# Fitting a helical minibinder to the loops of a blue copper domain

How does a small helical protein grip a surface made mostly of loops? The site on our target, a blue (type 1) copper domain-containing protein from a Gemmatimonadaceae bacterium, mixes greasy valine, proline and leucine side chains with polar groups. Covering the greasy parts releases water, but any polar group buried along the way needs a new hydrogen-bond partner.

The target sequence: MRDVRGAVFTVLLAMSAACNSRAAAPPEQRATRPRPSGPAAQPARGVIHTVFMLLDGEGFRFEPGYLTVNAGDGVRFQMVSGVPHNVAFDEHFIPAGAQPQLAANLAVLGARELAAPVVTTIDSAYVVSTTGLPRGDYLFYCAPHRSLNMHGVLTVR

The starting binder, with 66 residues in three helices: QDFFEKLFKRKSPKFREKYREPFEEQLEFLEEEMKKLGSDESSSEEFFEKAMKDFFEYMEKDDENF

Co-folded model of the target and the binder:
């Protein structure tokens, strides 16, 4: 692991060459299934809706930024531009009682708690299942771009 | 004087106020992601460069509004 602050300075000097850490065997990027103390994950069974994660003239954003689905549908969050992105939920802005099932459905993606993994490759995506989720509004955000207001609302009916 | 202030000392105060937190959040995320990629130096460098380039281009484009 190298100091990213030094690397930021190098990028500002328009240098693409880096003198950084040497290659070693990469860690497995496999989602680790924790011993569940909560509910089991429930896969999406209905319509798959797509939300793009992108950077364009309007900034870092989800497109659409607001969507309504039926419980049981899936939401595919697809990387388009403006690396990196993820989808994360704040436990204070989701329906009461939703966290255990939402966390379980996210865990199969490799999430920790309510934050899905960062996506770094163009066109890579993952599907968030709404199966078993209470009805209501779920505020989601992109953690690396939260302070730039990259957020949205998922309404589960 | 911290790293953000050294990098952006010539930007307006309003620019620095807007971008300090997003810049620090981006760095924190990149540090964590590079730890996960740790031993794959080629992928780590490509990811980091792309992320920082996109972020800097966004900030420089918005700088004209200050």
């Amino acid at each position: 692991m190298r100091d990213v602050r030094g690397a930021v300075f190098t990028v500002l000097l328009a240098m693409s060459a880096a003198c950084n850490s040497r290659a070693a065997a990469p860690p497995e990027q496999r989602a680790t299934r924790p011993r569940p103390s909560g509910p089991a994950a429930q896969p999406a069974r209905g319509v798959i809706h797509t939300v793009f994660m992108l950077l364009d003239g309007e900034g870092f954003r989800f497109e659409p930024g607001y969507l309504t689905v039926n419980a049981g549908d899936g939401v595919r969050f697809q990387m388009v531009s403006g690396v990196p992105h993820n989808v994360a939920f704040d436990e204070h802005f989701i329906p009461a009682g939703a966290q255990p099932q939402l966390a379980a459905n996210l865990a199969v993606l490799g999430a920790r708690e309510l934050a899905a993994p960062v996506v770094t490759t163009i066109d890579s995506a993952y599907v968030v299942s709404t199966t078993g989720l209470p009805r209501g509004d779920y505020l989601f955000y992109c953690a690396p771009h939260r302070s730039l207001n990259m957020h949205g609302v998922l309404t589960v009916r | 004087q911290d790293f953000f202030e050294k990098l952006f000392k010539r930007k307006s105060p309003k620019f620095r106020e807007k971008y300090r937190e997003p810049f620090e959040e981006q760095l924190e995320f990149l540090e964590e992601e590079m730890k996960k990629l740790g031993s794959d130096e080629s992928s780590s460098e490509e990811f980091f460069e792309k992320a920082m380039k996109d972020f800097f281009e966004y900030m420089e484009k918005d700088d004209e509004n200050f």

All structures and outcomes here are computed, with each swap's effect inferred from a prediction of the complex rather than measured. Every mutant is made from the best design so far and compared with it.

## Tyr19→His and Phe48→Gln

This mutant is predicted to bind more weakly than the starting design. The binder's Tyr19, in helix 2, rests on target Leu148, while its Phe48, in helix 3, covers Val4, Ala7, Val8 and Val11 near the target's N-terminus. Both replacements are more polar and probably suit these greasy partners less well. The mutant finds no reliable placement.

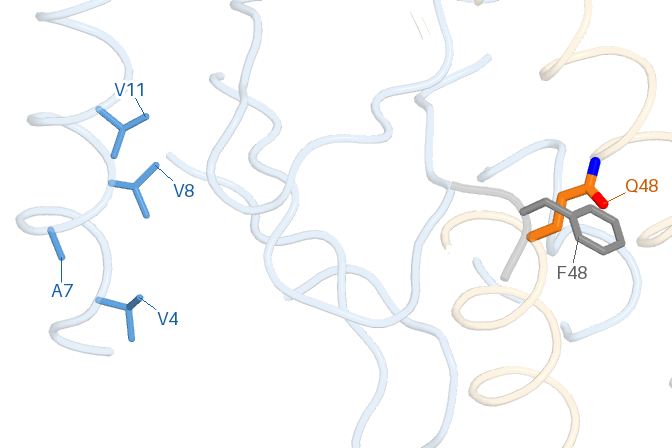
Phe48→Gln beside target Val4, Ala7, Val8 and Val11, with the old side chain gray, the new one orange and target residues blue. Dashes in these pictures mark polar contacts in a single prediction; the text goes by what most predictions agree on, which may be fewer bonds.

## Glu45→Phe and Glu49→Tyr

Assessed for binding, this mutant is predicted to be weaker. Neither helix 3 glutamate has a lasting contact with the target, and with aromatic rings in their place the docking becomes uncertain. The contacts don't explain the loss.

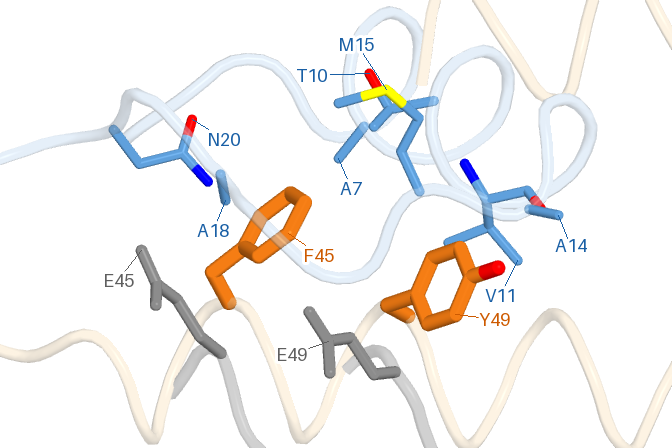
Glu45→Phe and Glu49→Tyr overlaid on the earlier complex, near target Val11, Ala14 and Met15.

## Phe3→Gln and Gln26→Leu

Here the modelled association is strongly favored over the starting design. In helix 1, Phe3 lies against target Arg5 and Val8, whereas Gln3 meets Ala14. In helix 2, Gln26 only grazes the target's loops, but Leu26 settles on Pro84, plausibly a better match for that nonpolar ring.

The binder also shifts, and its Glu25 gains a hydrogen bond to the backbone of target Arg146. Neither swap can take sole credit, and both carry forward in the new best design so far.

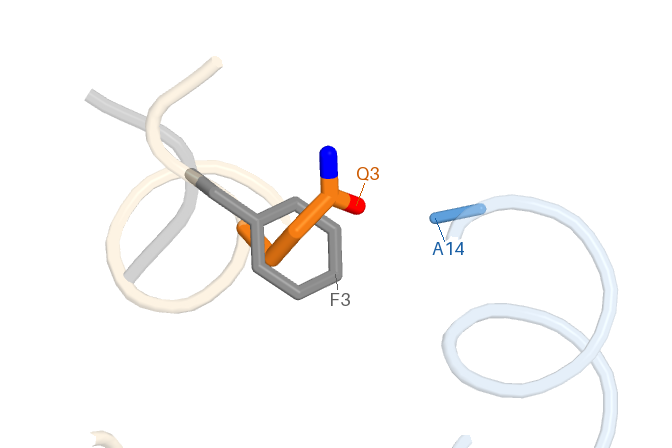
Phe3→Gln near target Ala14, with the old binder overlaid on the new complex.

## Phe48→Tyr and Glu57→Asp

Binding-wise, this mutant is predicted to be impaired. The binder's Phe48 now sits on target Val11, Leu12 and Met15, and its Glu57 on Val4. Neither replacement keeps a stable contact. An added hydroxyl may be unwelcome on that oily surface, and aspartate may be too short.

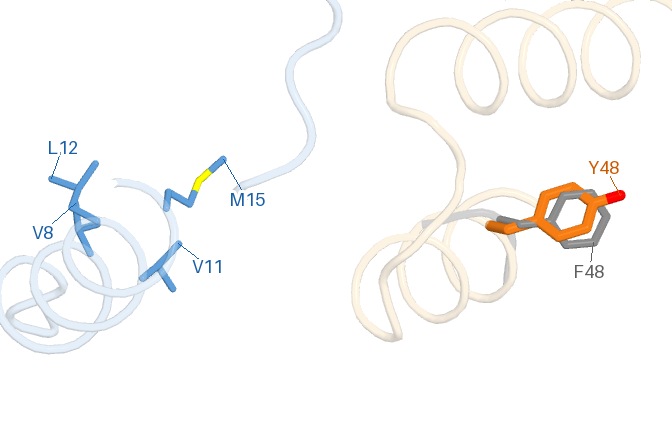
Phe48→Tyr with target Val8, Val11, Leu12 and Met15.

## Phe23→Tyr and Phe47→Leu

This mutant is expected to bind on par with the best design so far, which stays in place. In helix 2, Tyr23 gives up Phe23's contact with target Val11. In helix 3, Phe47 spans target Val83, Pro84, Val118 and Thr120, while Leu47 reaches only Thr120. The binder moves and its Tyr58 picks up target Leu148, perhaps offsetting the losses.

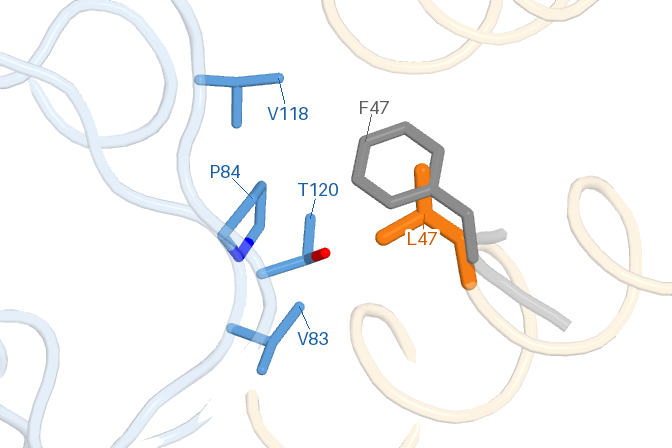
Phe47→Leu with target Val83, Pro84, Val118 and Thr120.

## Glu25→Ile and Glu31→Lys

Much weaker binding is predicted for this mutant. The binder's Glu25 hydrogen-bonds to the backbone of target Arg146 and Ser147, and to the serine's side chain. Isoleucine cannot make those bonds and touches only Pro144, a likely reason for the drop. Lys31 also loosens Glu31's contact with target Met15, and the binder slips off Ser147.

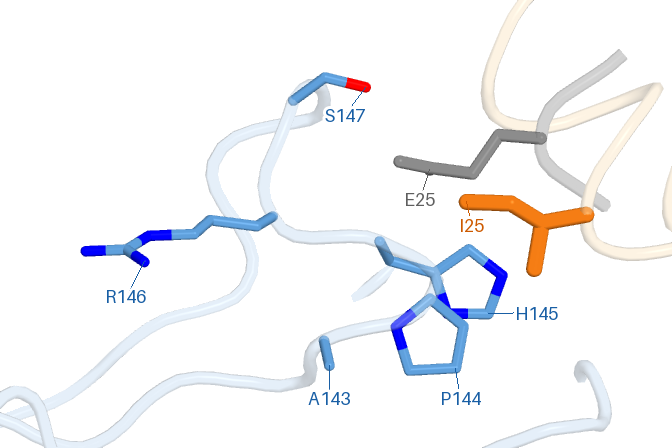
Glu25→Ile against the target loop from Ala143 to Ser147.

## Leu7→Ser and Phe56→Leu

With these swaps, the computed association is heavily disfavored. The binder's Leu7 lies on target Ala7 and Thr10, and its Phe56 covers Val4, Ala7, Val8 and Val11. Both swaps remove hydrophobic bulk, which may weaken the interface or the binder's own core. No dependable arrangement emerges.

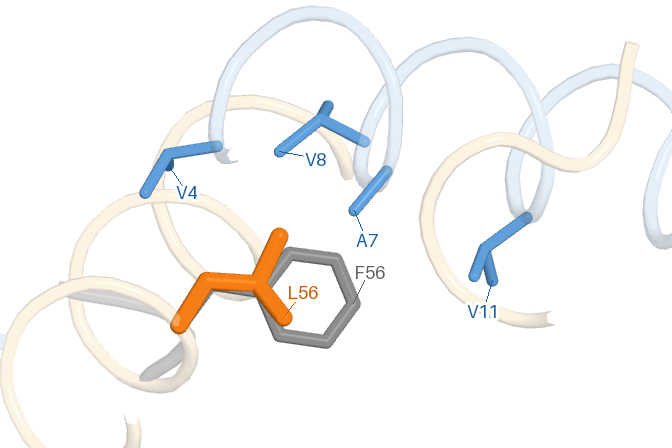
Phe56→Leu overlaid on the earlier complex, with target Val4, Ala7, Val8 and Val11.

## Gln3→Phe and Lys53→Met

Predicted binding is essentially unchanged, so neither swap is kept. The binder's restored Phe3 adds target Thr10 and Val11 to Gln3's contact with Ala14. Its Met53 lies on target Val4, Arg5 and Val8, a stretch that Lys53 only brushes. Extra packing here seems to buy little, which hints that Leu26 matters more than Gln3.

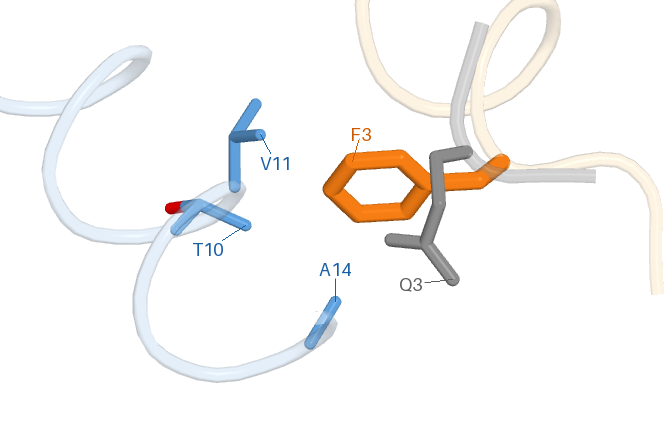
Gln3→Phe with target Thr10, Val11 and Ala14.

## Phe48→Met and Glu60→Val

This mutant is expected to bind far more weakly. The binder's Met48 fails to hold Phe48's contacts with target Val11, Leu12 and Met15, Val60 loses Glu60's faint touch on target Val4, and the binder shifts. Methionine is hydrophobic too, so the ring's shape may matter.

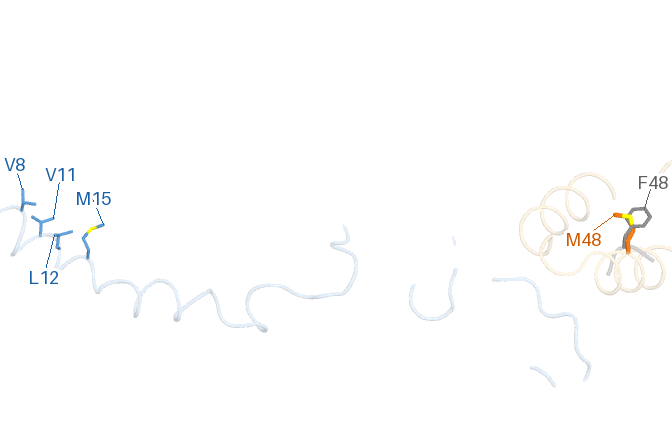
Phe48→Met with target Val8, Val11, Leu12 and Met15.

## Glu21→Leu and Glu49→Arg

Modelled binding comes out much weaker. The binder's Glu21 leans on target Ser147, and its Glu49 now lies against Val8 and Leu12. One swap offers grease to a polar serine and the other reverses a charge. Either could explain why no clear binding mode remains.

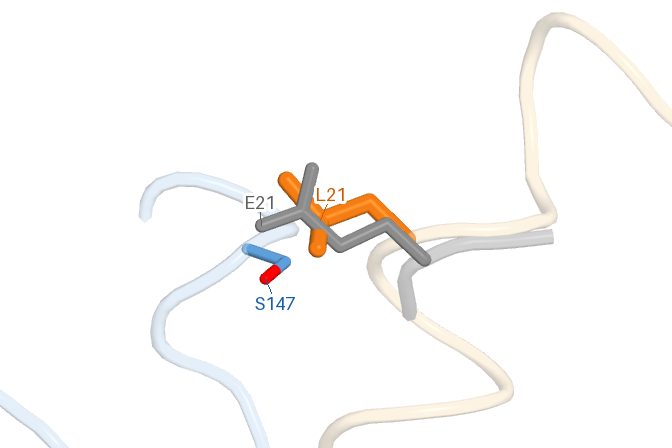
Glu21→Leu overlaid on the earlier complex, beside target Ser147.

## Glu21→Ile and Leu27→Lys

For this binder, association is predicted to be strongly disfavored. Position 21 again turns nonpolar beside target Ser147, while a charge replaces the leucine that rests on target Val11. Both look like chemical mismatches, and the model cannot place the mutant with confidence.

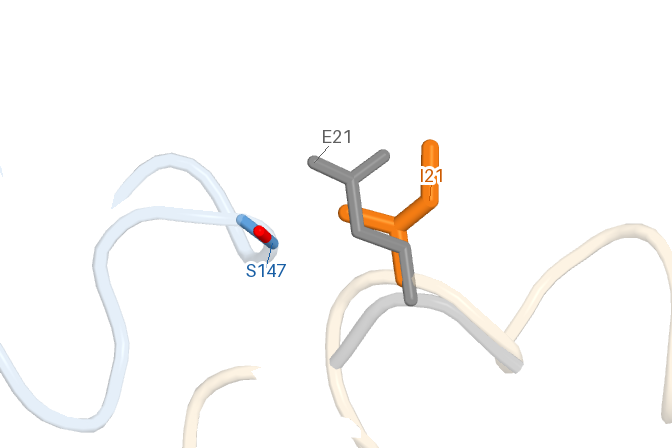
Glu21→Ile overlaid on the earlier complex, beside target Ser147.

## Glu25→Ala and Glu33→Arg

Expected binding is badly impaired. Alanine removes the binder's carboxylate at target Arg146 and Ser147, and arginine replaces a helix 2 glutamate that touches target Val118. The complex becomes ill-defined, consistent with Glu25 serving as an anchor.

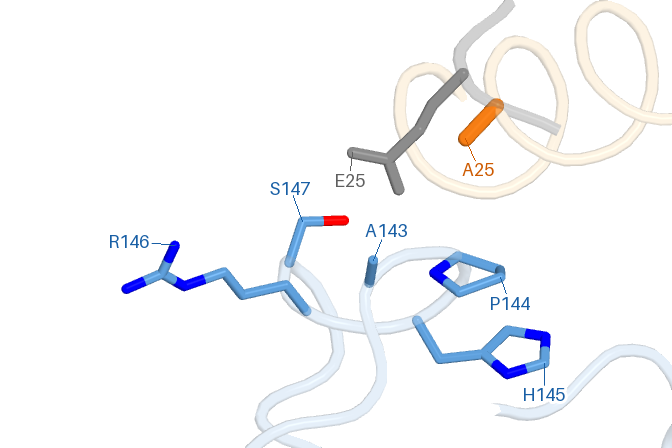
Glu25→Ala against the target loop from Ala143 to Ser147.

## Leu26→Met and Glu33→Val

This mutant is predicted to show much weaker binding. The binder's Leu26 sits on target Pro84 and its Glu33 on Val118, and after the swaps no convincing docking remains. Methionine's flexibility or valine's poor fit to helices could be responsible, but the contacts don't settle it.

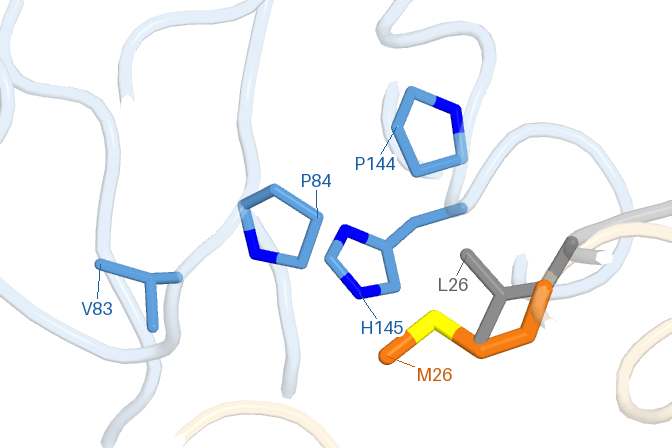
Leu26→Met with target Val83, Pro84, Pro144 and His145.

## Pro22→Val and Phe47→Gln

As modelled, this mutant binds far less strongly, with no settled position. The binder's Pro22 nestles against target Ser147 and Leu148, and replacing it may reshape helix 2. Gln47 brings a polar amide to the patch around target Val83 and Pro84, probably a poorer match than phenylalanine or leucine.

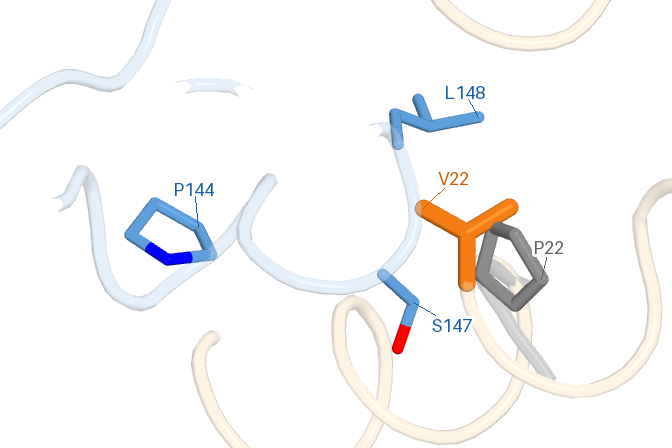
Pro22→Val overlaid on the earlier complex, with target Pro144, Ser147 and Leu148.

## Pro22→Leu and Glu25→Leu

Modelled association is again strongly disfavored, and the placement is unreliable. The binder loses both the proline and the hydrogen-bonding glutamate that face target Ser147. Added hydrophobic surface apparently cannot stand in for their shape and polarity.

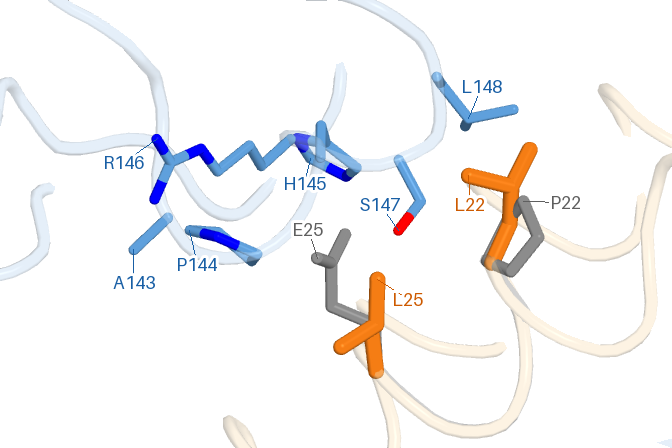
Pro22→Leu and Glu25→Leu overlaid on the earlier complex, along target Ala143 to Leu148.

## Lys36→Arg and Phe47→Glu

Binding-wise, the prediction is severe impairment. Arginine preserves the positive charge that the binder's Lys36 holds near target Arg112. Glu47 is the likelier culprit, since burying a carboxylate against target Val83, Pro84 and Val118 would be costly. The mutant has no well-defined docking.

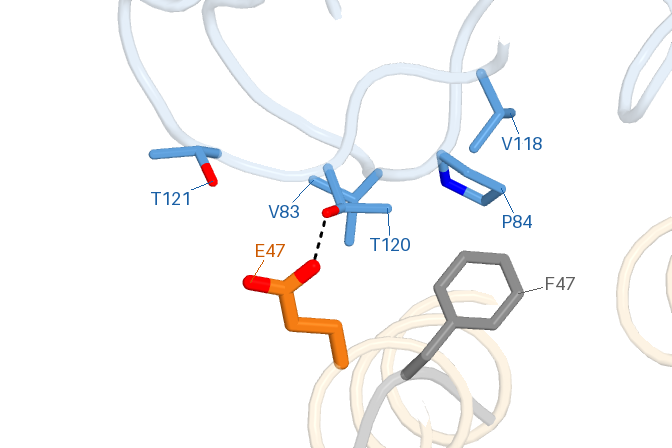
Phe47→Glu with target Val83, Pro84, Val118 and Thr120.

## Ala51→Ser and Phe55→Leu

This mutant is predicted to bind more strongly, and it becomes the best design so far with both helix 3 swaps kept. The binder's Ser51 stays on target Val83 and Pro84, as Ala51 does. Its Leu55 only skims target Phe60 and Leu148, whereas Phe55 presses on Leu148. A smaller side chain may let the helix seat better, though the contacts show no clear cause.

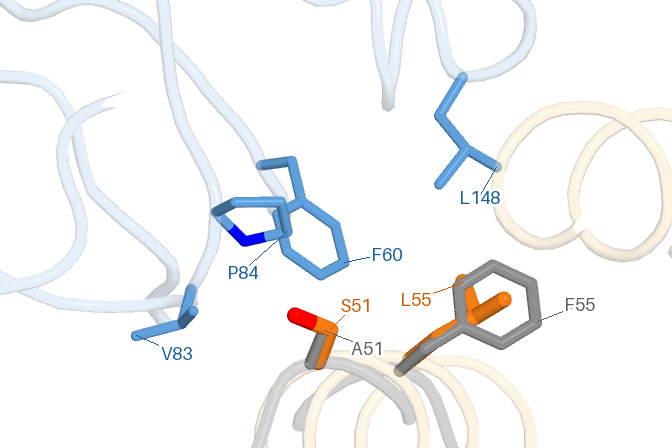
Ala51→Ser and Phe55→Leu with target Phe60, Val83, Pro84 and Leu148.

## Gln1→Met and Glu64→Lys

This mutant is predicted to bind about as strongly as the best design so far, and is not adopted. Both positions lie in the binder's end loops, without persistent target contacts before or after. The binder's Glu31 gains a contact with target Met15, to no evident benefit.

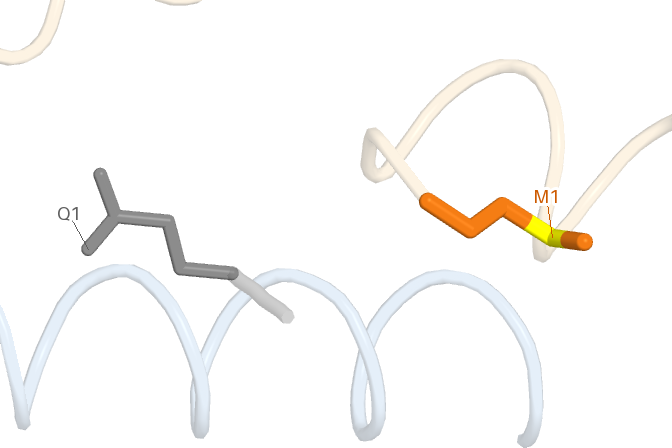
Gln1→Met with the old binder overlaid on the new complex, and no target residue near enough to draw.

## Phe29→His and Tyr58→Met

For this pair, the computed association is greatly disfavored. The binder's Phe29 bridges target Pro84, Val118, Ala143 and Pro144, while its Tyr58 covers target Leu55, Gly59, Phe60 and Leu148. Histidine is more polar and methionine lacks a flat ring, so either may undermine a broad hydrophobic contact. The model no longer finds a trustworthy fit.

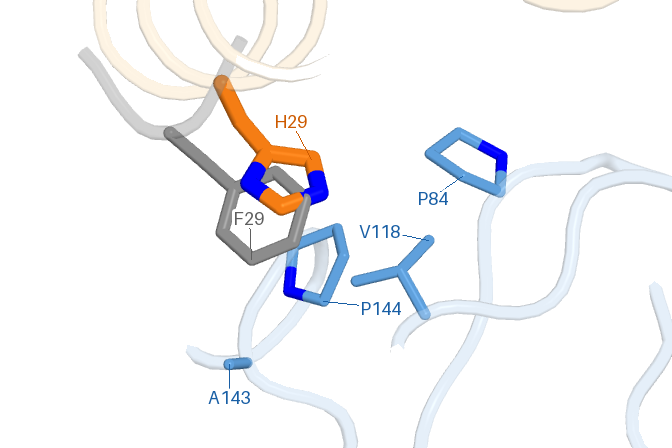
Phe29→His with target Pro84, Val118, Ala143 and Pro144.

## What this target wants

The best design overall carries Phe3→Gln, Gln26→Leu, Ala51→Ser and Phe55→Leu. It has a confidently modelled interface and is predicted to bind far better than the start.

Its sequence: QDQFEKLFKRKSPKFREKYREPFEELLEFLEEEMKKLGSDESSSEEFFEKSMKDLFEYMEKDDENF

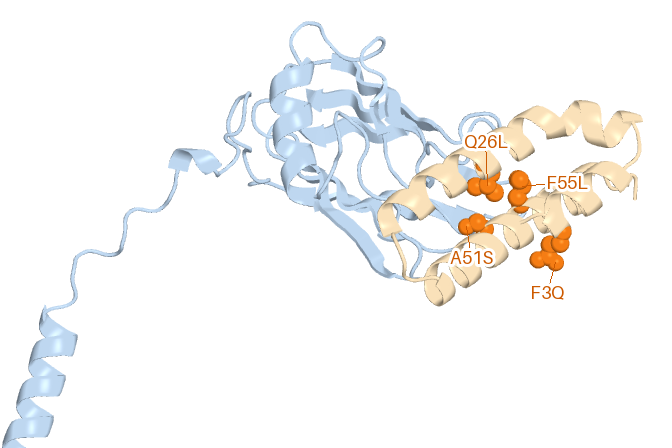
The final complex, with the target pale blue, the binder pale orange and the side chains that differ from the start as orange spheres.

Because the swaps come in pairs, preferences at single positions are inferences. On binder helix 2, the predictions favor hydrogen-bonding Glu25 at the target's Arg146–Ser147 loop, supported by Glu21 and Pro22. They also favor hydrophobic Leu26 and Phe29 over target Pro84 and its neighbors.

On binder helix 3, they favor a hydrophobic side chain at 47, phenylalanine or possibly leucine, and aromatic Tyr58 across target Phe60 and Leu148. Small Ser51, paired with Leu55, fits at target Val83 and Pro84. Beside it, the binder's Lys50 rests on Val83 and its Asp54 hydrogen-bonds to that valine's backbone.

The predictions argue against nonpolar replacements at binder positions 21 and 25, polar ones at 29 and 47, and losing Pro22. Phe48 and Phe56 also seem worth keeping, although extra packing on the target's N-terminal stretch brings no predicted gain.